# A nanobody against a LytTR family protein

An arginine near the start of the target's chain sits where a nanobody's CDR1, CDR2 and framework meet, beside a patch of nonpolar side chains. The target is a LytTR family transcriptional regulator DNA-binding domain-containing protein from Thomasclavelia cocleata.

Target sequence: SVLRNTIIKFNSIIYIEAKLHKVKIVTTDTTYTYSSSFKNFKNLINSFEFIQIQRSYVINMKHINSVETNKLILSNGLDLNIGNKFKDDFFSQYIKYINKEF

Starting nanobody: QVQLVESGGGSVQAGGSLRLSCAASGYTDGISTMGWFRQAPGKEREGVAALLVIFDKPYYADSVKGRFTVSLDNAKNTVYLQMNSLKPEDTALYYCAADTTDEGTFLGVGGYAYWGQGTQVTVSA

Computed backbone of the complex, before any changes:
């Protein structure tokens, strides 16, 4: 009797993690599990603020607390490595983000 | 079977406002995206606005940004299109469309499998 059982506040999303045939969406309030492929779900987001940093992780740059050469810390305290294959794209987009060139 | 029913069309003078409604029924797994499209005589159907339902996130064509607002009433299975500052060039048959997949095209016609019959909006100078 509703268009969708769950409505998620977009700006509250901290990161999204691939699970087997599912997507884990971690927000400031709670965590959701969504039955979709990770590839399709990334396309749905279609926002400059979201960037992949590992095969299984897309993070919201709005929720980055700190960035180092090989890792970052999110607003929920999670410490994540930046995968080597993702570093160039991440830092290029992150520099544009902090300079507000997006 | 997904069914979409538009309402709220009518005639107004330029500068006026209308609110369109699209009520959805017959879906099993929920709606991914609801879209609003329009077609004027002699022109192709074009995307106007869309709502990515899970995130309550709207998308708008450049021609309507700032004038049109899409909104969700999830409890009533309904999406609205509030049209303000209407212009004669907004005159068209307005369609509601639904996409039940996660491969959304938002303002692209080809991404929608389910369509309403349309509601006429006429804006006079």
């Amino acid at each position: 009797s509703v268009l969708r059982n769950t409505i998620i506040k977009f700006n509250s999303i901290i990161y999204i993690e691939a699970k087997l045939h599912k997507v884990k969406i971690v927000t400031t309030d709670t965590t959701y599990t969504y039955s979709s492929s990770f590839k399709n779900f990334k396309n749905l987001i279609n926002s400059f603020e979201f960037i992949q940093i590992q095969r299984s992780y897309v993070i919201n740059m709005k929720h980055i607390n700190s960035v180092e050469t090989n890792k970052l810390i999110l607003s929920n305290g999670l410490d994540l490595n930046i995968g080597n294959k993702f570093k160039d794209d991440f830092f290029s987009q992150y520099i544009k983000y902090i300079n507000k060139e997006f | 079977q997904v069914q979409l029913v538009e309402s709220g069309g009518g005639s107004v003078q330029a500068g006026g406002s209308l609110r369109l409604s699209c009520a959805a029924s017959g879906y099993t797994d929920g709606i991914s995206t609801m879209g609003w499209f329009r077609q004027a005589p002699g022109k192709e159907r074009e995307g106007v606005a869309a709502l990515l339902v899970i995130f309550d996130k709207p998308y708008y064509a450049d021609s309507v940004k700032g004038r049109f607002t899409v909104s969700l009433d999830n409890a009533k299975n309904t999406v609205y299109l509030q049209m303000n500052s209407l212009k004669p060039e907004d005159t068209a048959l307005y369609y509601c469309a639904a996409d039940t997949t996660d491969e959304g095209t938002f303002l692209g016609v080809g991404g929608y499998a389910y369509w309403g019959q349309g509601t006429q909006v006429t804006v006079s100078a």

All structures and binding effects here are computed, not measured. Numbering runs sequentially along each chain, without an antibody scheme. Residues belong to the binder unless marked as the target's.

## CDR2 and the nonpolar patch

Val53 in CDR2 rests against that arginine, target Arg4. Will Val53Ile let the binder engage the target more strongly? No, predicted binding is about as strong, so the starting design remains the running best. Isoleucine also reaches target Leu3, but Tyr27 loses its hydrogen bond to that residue's backbone, perhaps cancelling the gain.

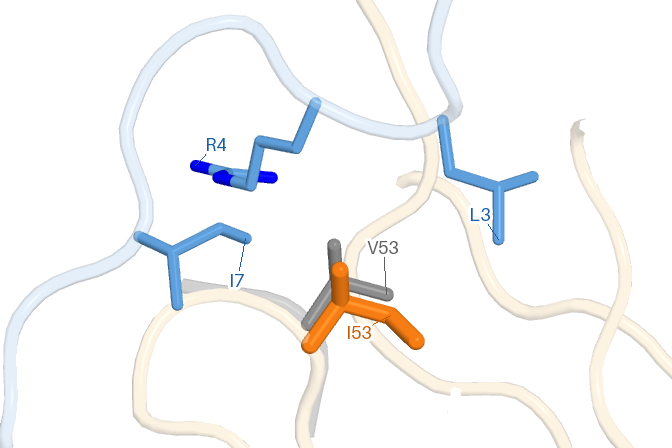
Val53Ile beside target Leu3, Arg4 and Ile7, with the old side chain gray, the new one orange and target residues blue. Each close-up shows one of several predicted models, with close polar atoms joined by dashes; the text follows the consensus of the predictions, so the two can differ.

Phe55 nestles among target Ile8, Phe10, Ile13, Phe41 and Ile45, while Asp29 in CDR1 has no steady partner and Glu103 in CDR3 grazes target Asn40. Does Asp29Asn + Phe55Tyr + Glu103Arg weaken or strengthen the grip? It greatly weakens the predicted grip, and no reliable pose emerges. Burying a hydroxyl in the nonpolar patch may be costly, though any of the mutations could be responsible.

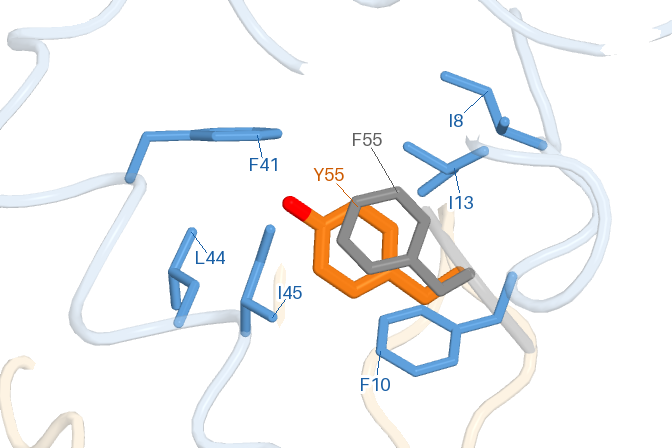
Phe55Tyr overlaid among target Ile8, Phe10, Ile13, Phe41, Leu44 and Ile45.

Leu52 presses on target Leu44, in a helix. Would swapping the running best for the Leu52Ala variant improve our hit? Yes, it is a predicted improvement and is carried forward. Alanine only brushes target Leu44, but Phe55 now reaches that residue, Ile54 meets target Phe41, and Tyr59 hydrogen-bonds to the backbone of target Ile45. Removing bulk may let these neighbors settle closer.

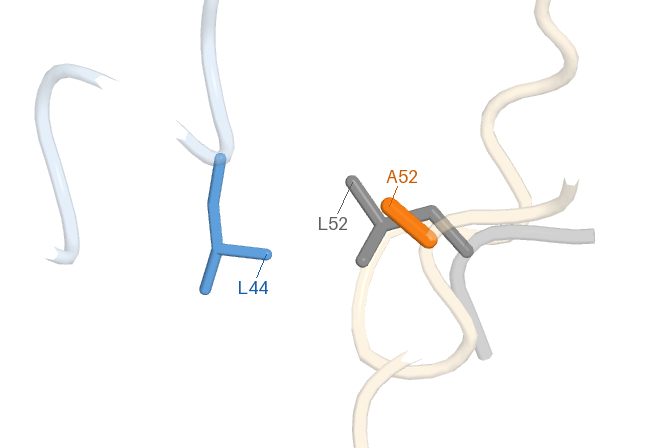
Leu52Ala beside target Leu44.

## CDR1 and the periphery

Tyr27 lies against target Val2 and Leu3 and hydrogen-bonds to the valine's backbone, while Ser32 skims target Arg4 and Leu44. Will Tyr27Phe + Ser32Asn make the binder engage more strongly? No, less strongly in the model. Asn32 hydrogen-bonds to target Arg4, but Phe27 holds no steady contact and Tyr59 loses its bond. The missing hydroxyl is a plausible cause, though it is not tested alone.

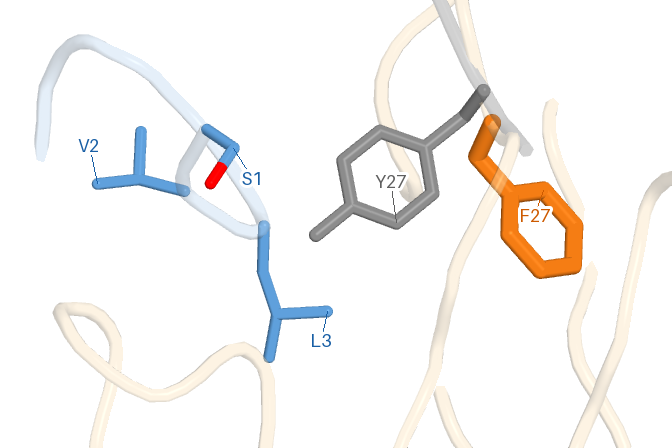
Tyr27Phe beside target Ser1, Val2 and Leu3.

Ala113 in CDR3 makes no lasting contact with the target. Does Ala113Asp loosen or tighten the grip? It loosens the computed grip. Aspartate finds no partner either, and Tyr59 gains a hydrogen bond to the backbone of target Asn46, so the contacts do not explain the decline.

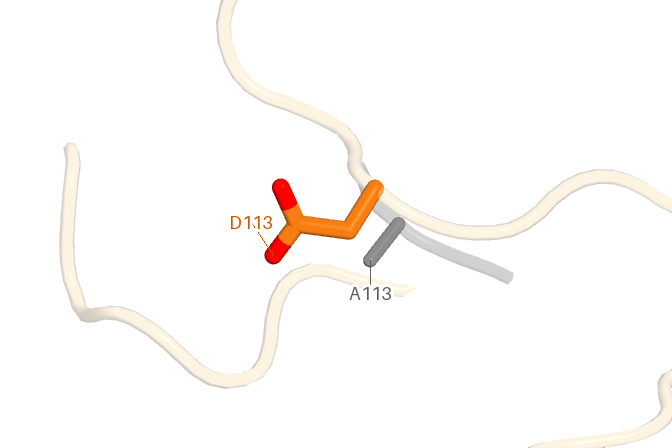
Ala113Asp, with no target residue near enough to draw.

## Along the target's N-terminal loop

Ile54 touches target Arg4, Ile8, Tyr34 and Phe41, and pairs backbone to backbone with target Ile8. Would switching to Ile54Ser improve our hit? No, it is a large predicted setback. The binder adopts another pose, with Ser54 hydrogen-bonded to the backbone of target Arg55. A small polar side chain probably cannot replace isoleucine's nonpolar packing.

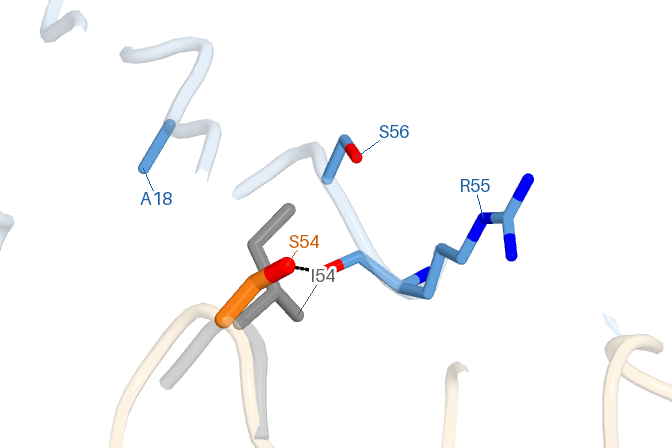
Ile54Ser in an overlay with target Ala18, Arg55 and Ser56.

Gly30 in CDR1 lightly touches target Leu3, as Asp56 in CDR2 does target Ile7. Will Gly30Ser + Asp56Val give stronger engagement? Yes, predicted binding is stronger, and both mutations join the running best. Val56 packs against target Ile7, and Ser30 grazes target Arg4. Tyr27 gives up its contacts, while Thr28 and Asp29 gain hydrogen bonds to the backbone of target Leu3. The benefit could come from the rearranged CDR1, the nonpolar contact or both.

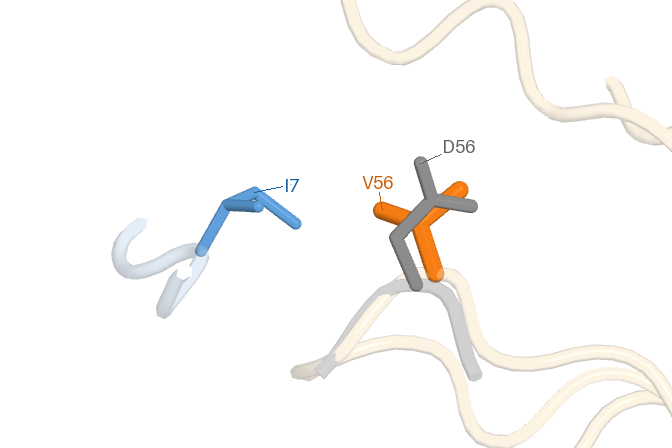
Asp56Val beside target Ile7.

## Where CDR2 and CDR3 meet the target

Glu103 only brushes the helical target residues Asn40 and Asn43. Does Glu103Asp weaken or strengthen the hold? It sharply weakens the modelled hold. Asp103 has no steady contact, Asp102 lets go of target Tyr34, and framework Asn77 leaves target Leu3. The shorter side chain may disturb CDR3's shape, but the contacts hardly explain so large a drop.

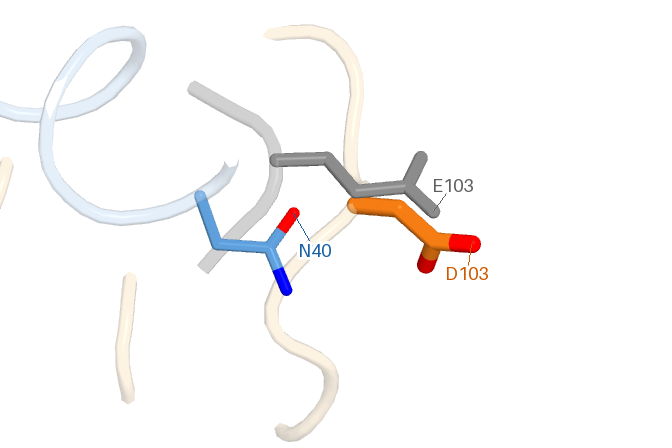
Glu103Asp near target Asn40.

Ile54 now sits against target Arg4, Ile8 and Tyr34. Would Ile54Gln improve on the running best? No, the prediction is a setback. Glutamine keeps the contacts with target Ile8 and hydrogen-bonds to target Tyr34, which Asp102 releases, but it no longer packs against that ring or target Arg4. As with serine, a polar group seems a poor substitute for branched hydrocarbon.

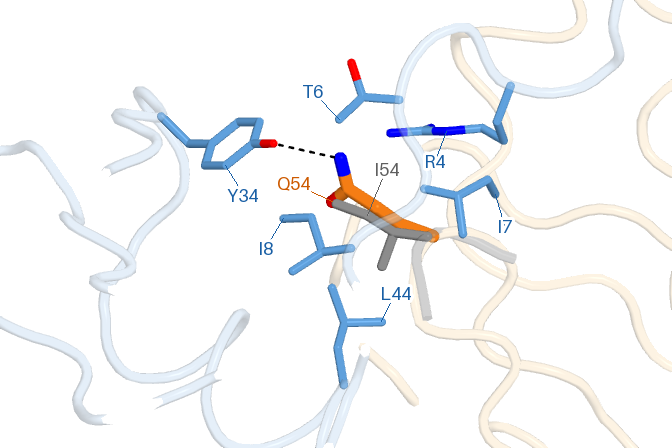
Ile54Gln among target Arg4, Ile8 and Tyr34.

Lys57 lies against target Phe10. Will Lys57Phe help the binder engage more strongly? No, it is expected to bind less strongly. The new ring still meets target Phe10, while Asp102 loses its hydrogen bonds to target Tyr34 and Ser36. This position may prefer a flexible, positively charged side chain, though the contacts leave the cause open.

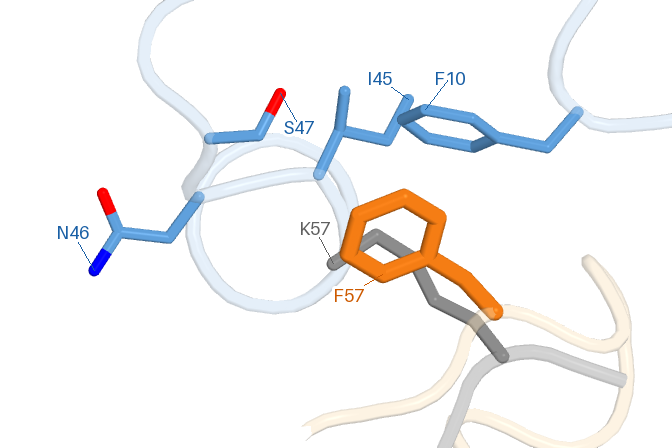
Lys57Phe beside target Phe10, Ile45, Asn46 and Ser47.

Asp102 hydrogen-bonds to target Tyr34 and Ser36 and touches target Asn40. Does Asp102Ser weaken or strengthen the grip? Neither, the predicted grip is essentially unchanged, and aspartate stays. Serine lacks both bonds but rests against target Asn40 and Leu44. Those bonds may add little, perhaps because water can satisfy the same groups.

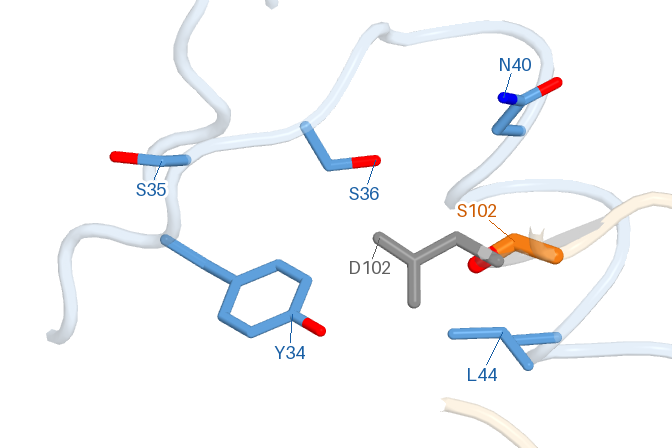
Asp102Ser beside target Tyr34, Ser36, Asn40 and Leu44.

## Across the three binding loops

Asp29 now hydrogen-bonds along target Leu3, Arg4 and Asn5. In CDR3, Asp99 has no steady partner and Glu103 skims target Asn40 and Asn43. Would Asp29Tyr + Asp99Gly + Glu103Asp improve our hit? No, it is a major computed setback, with no trustworthy pose. Glu103Asp is damaging alone and may be enough to account for this, leaving the other mutations' effects unknown.

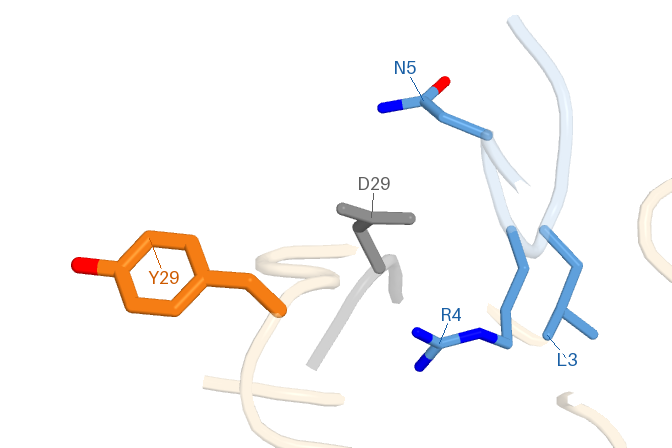
Asp29Tyr overlaid beside target Leu3, Arg4 and Asn5.

Ser32 grazes target Arg4 and Leu44, while Thr101 hydrogen-bonds through its backbone to target Asn40. Will Ser32Gly + Thr101Ile make engagement stronger? No, it is modelled as about equally strong, and neither mutation is kept. Gly32 makes only glancing contacts, and Ile101 retains the backbone bond, which plausibly depends little on the side chain.

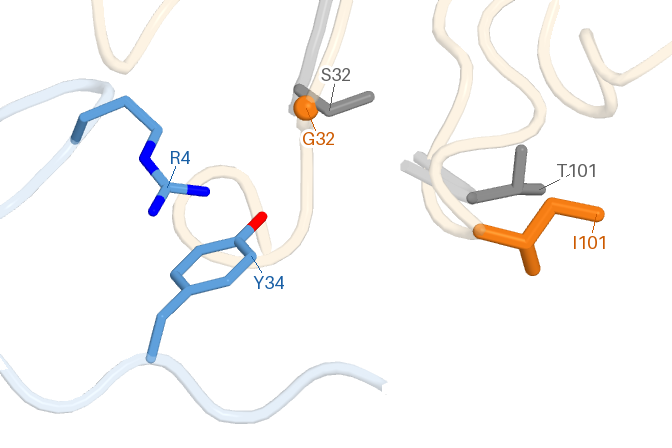
Ser32Gly + Thr101Ile with target Arg4 and Tyr34.

Val53 leans on target Arg4, and Val56 on target Ile7. Does Val53Pro + Val56Ile loosen or tighten the hold? It loosens the predicted hold severely. The pose changes, leaving Pro53 without a steady partner and Ile56 against target Lys39. Proline's constrained backbone may distort CDR2, although the two effects cannot be separated.

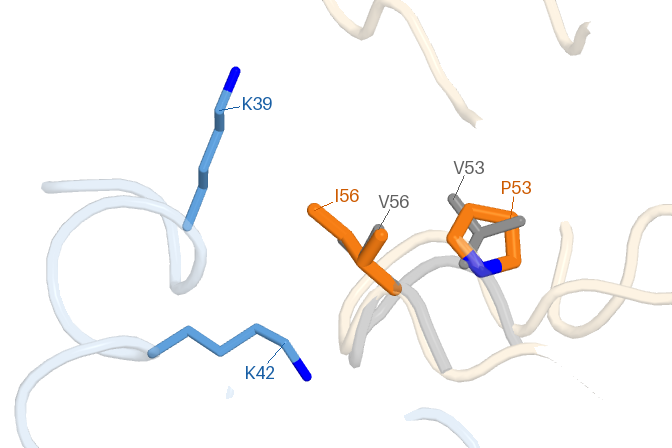
Val53Pro + Val56Ile in an overlay with target Lys39 and Lys42.

Thr28 touches and hydrogen-bonds to target Leu3, Phe55 fills the nonpolar patch, and Lys57 flanks target Phe10. Would Thr28Ser + Phe55Leu + Lys57Glu improve on the running best? No, it is a large predicted setback, and the binder cannot be placed reliably. Losing the ring's broad surface is a likely contributor, but the charge reversal or threonine's missing methyl could also matter.

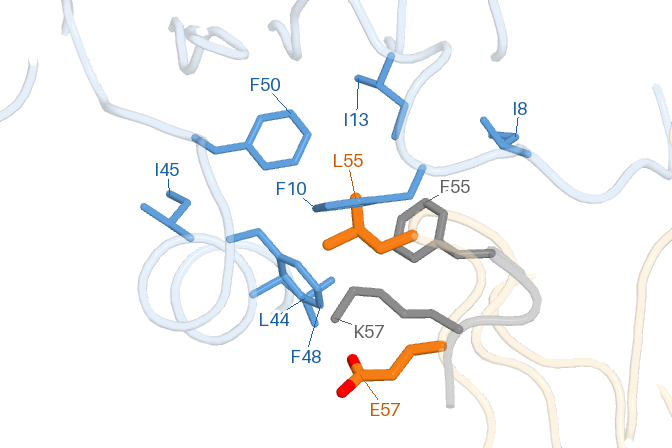
Phe55Leu + Lys57Glu with target Ile8, Phe10, Ile13, Leu44 and Ile45.

Asp102 still bridges target Tyr34 and Ser36. Will the longer acid of Asp102Glu engage the target more strongly? No, about as strongly by prediction, so the running best stands. Glutamate keeps target Ser36 and Asn40 but loses target Tyr34. Together with the serine result, this suggests a position tolerant of different polar side chains.

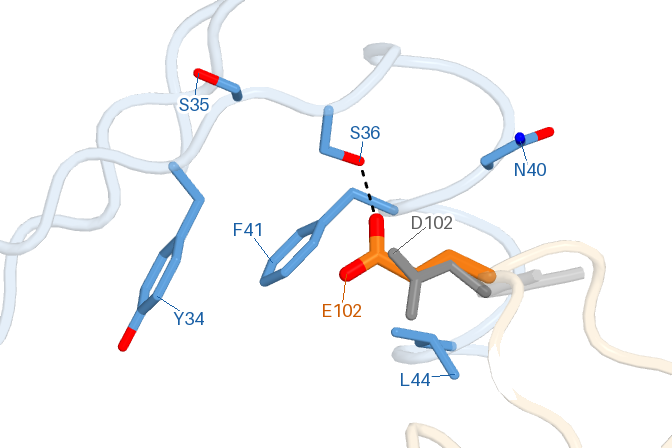
Asp102Glu beside target Tyr34, Ser36 and Asn40.

Val56 contacts target Ile7, Lys57 contacts target Phe10, and Ala113 has no steady partner. Does Val56Asp + Lys57Arg + Ala113Asp weaken or strengthen the grip? It strengthens the predicted grip, and all three mutations are carried forward. Arg57 stays on target Phe10, the restored Asp56 merely brushes target Ile7, and Asp113 remains unengaged. Asp102 gains target Leu44, and Glu103's backbone bonds to target Asn43, though Ile54 stops packing against target Ile8. Arginine's flat, charged end may suit the aromatic ring, but no round isolates it. Ala113Asp is unfavorable alone in an earlier design, so context may matter.

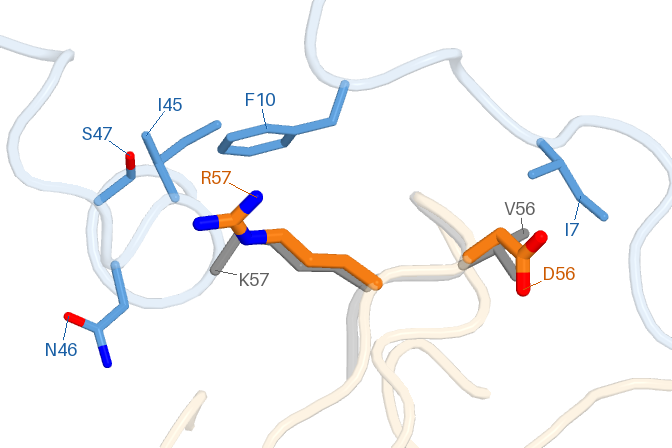
Val56Asp + Lys57Arg with target Ile7, Phe10, Ile45, Asn46 and Ser47.

Ser30 skims target Arg4, Arg57 rests on target Phe10, and Phe106 in CDR3 covers target Leu44 and Asn46. Would Ser30Trp + Arg57Trp + Phe106Tyr improve our hit? No, the model shows a severe setback and no dependable pose. The bulky tryptophans may crowd the interface, or the added hydroxyl may fit poorly.

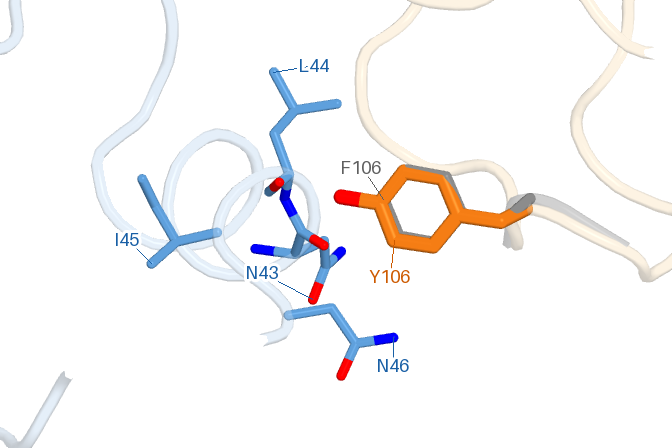
Phe106Tyr overlaid beside target Asn43, Leu44, Ile45 and Asn46.

Asp29 uses its backbone to bond with target Leu3 and Arg4, and also holds target Asn5. Will Asp29Pro let the binder engage more strongly? No, predicted binding is far weaker. Pro29 only grazes target Val2, and Thr28 loses target Leu3, which Ile31 and Met34 now touch. Proline lacks a backbone NH and restricts loop shape, which probably breaks the pairing.

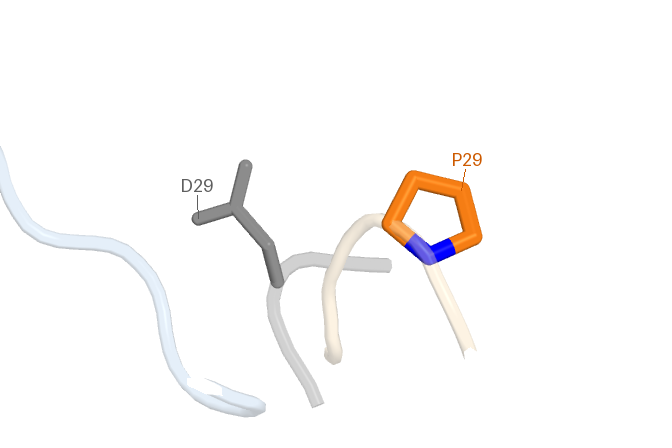
Asp29Pro in an overlay, with no target residue near enough to draw.

## What this target wants

The overall best design carries Gly30Ser + Leu52Ala + Lys57Arg + Ala113Asp. Its interface is modelled with confidence, and it is predicted to bind far better than the starting nanobody.

Final sequence: QVQLVESGGGSVQAGGSLRLSCAASGYTDSISTMGWFRQAPGKEREGVAALAVIFDRPYYADSVKGRFTVSLDNAKNTVYLQMNSLKPEDTALYYCAADTTDEGTFLGVGGYDYWGQGTQVTVSA

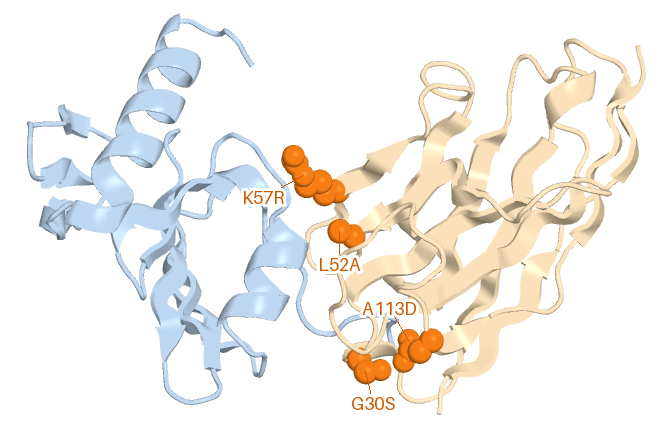
The whole final complex, with the target pale blue, the binder pale orange and side chains that differ from the start as orange spheres.

The predictions favor a nonpolar center in CDR2: a branched Ile54 against target Arg4 and Tyr34, and Phe55 in the patch around target Phe10 and Phe41, although Phe55 is never varied alone. They favor a small residue at position 52 and a long, positive one at 57. CDR1 fares best with Thr28 and Asp29 bonded along the target's N-terminal loop, which framework Leu72, Asn74 and Asn77 also hold. In CDR3, position 102 accepts serine or either acid, whereas 103 prefers glutamate to aspartate.

They disfavor polar replacements at 54, aromatic rings at 57 and proline at 29. Proline at 53 and substitutions at 55 also look risky, though that evidence comes only from combined mutations.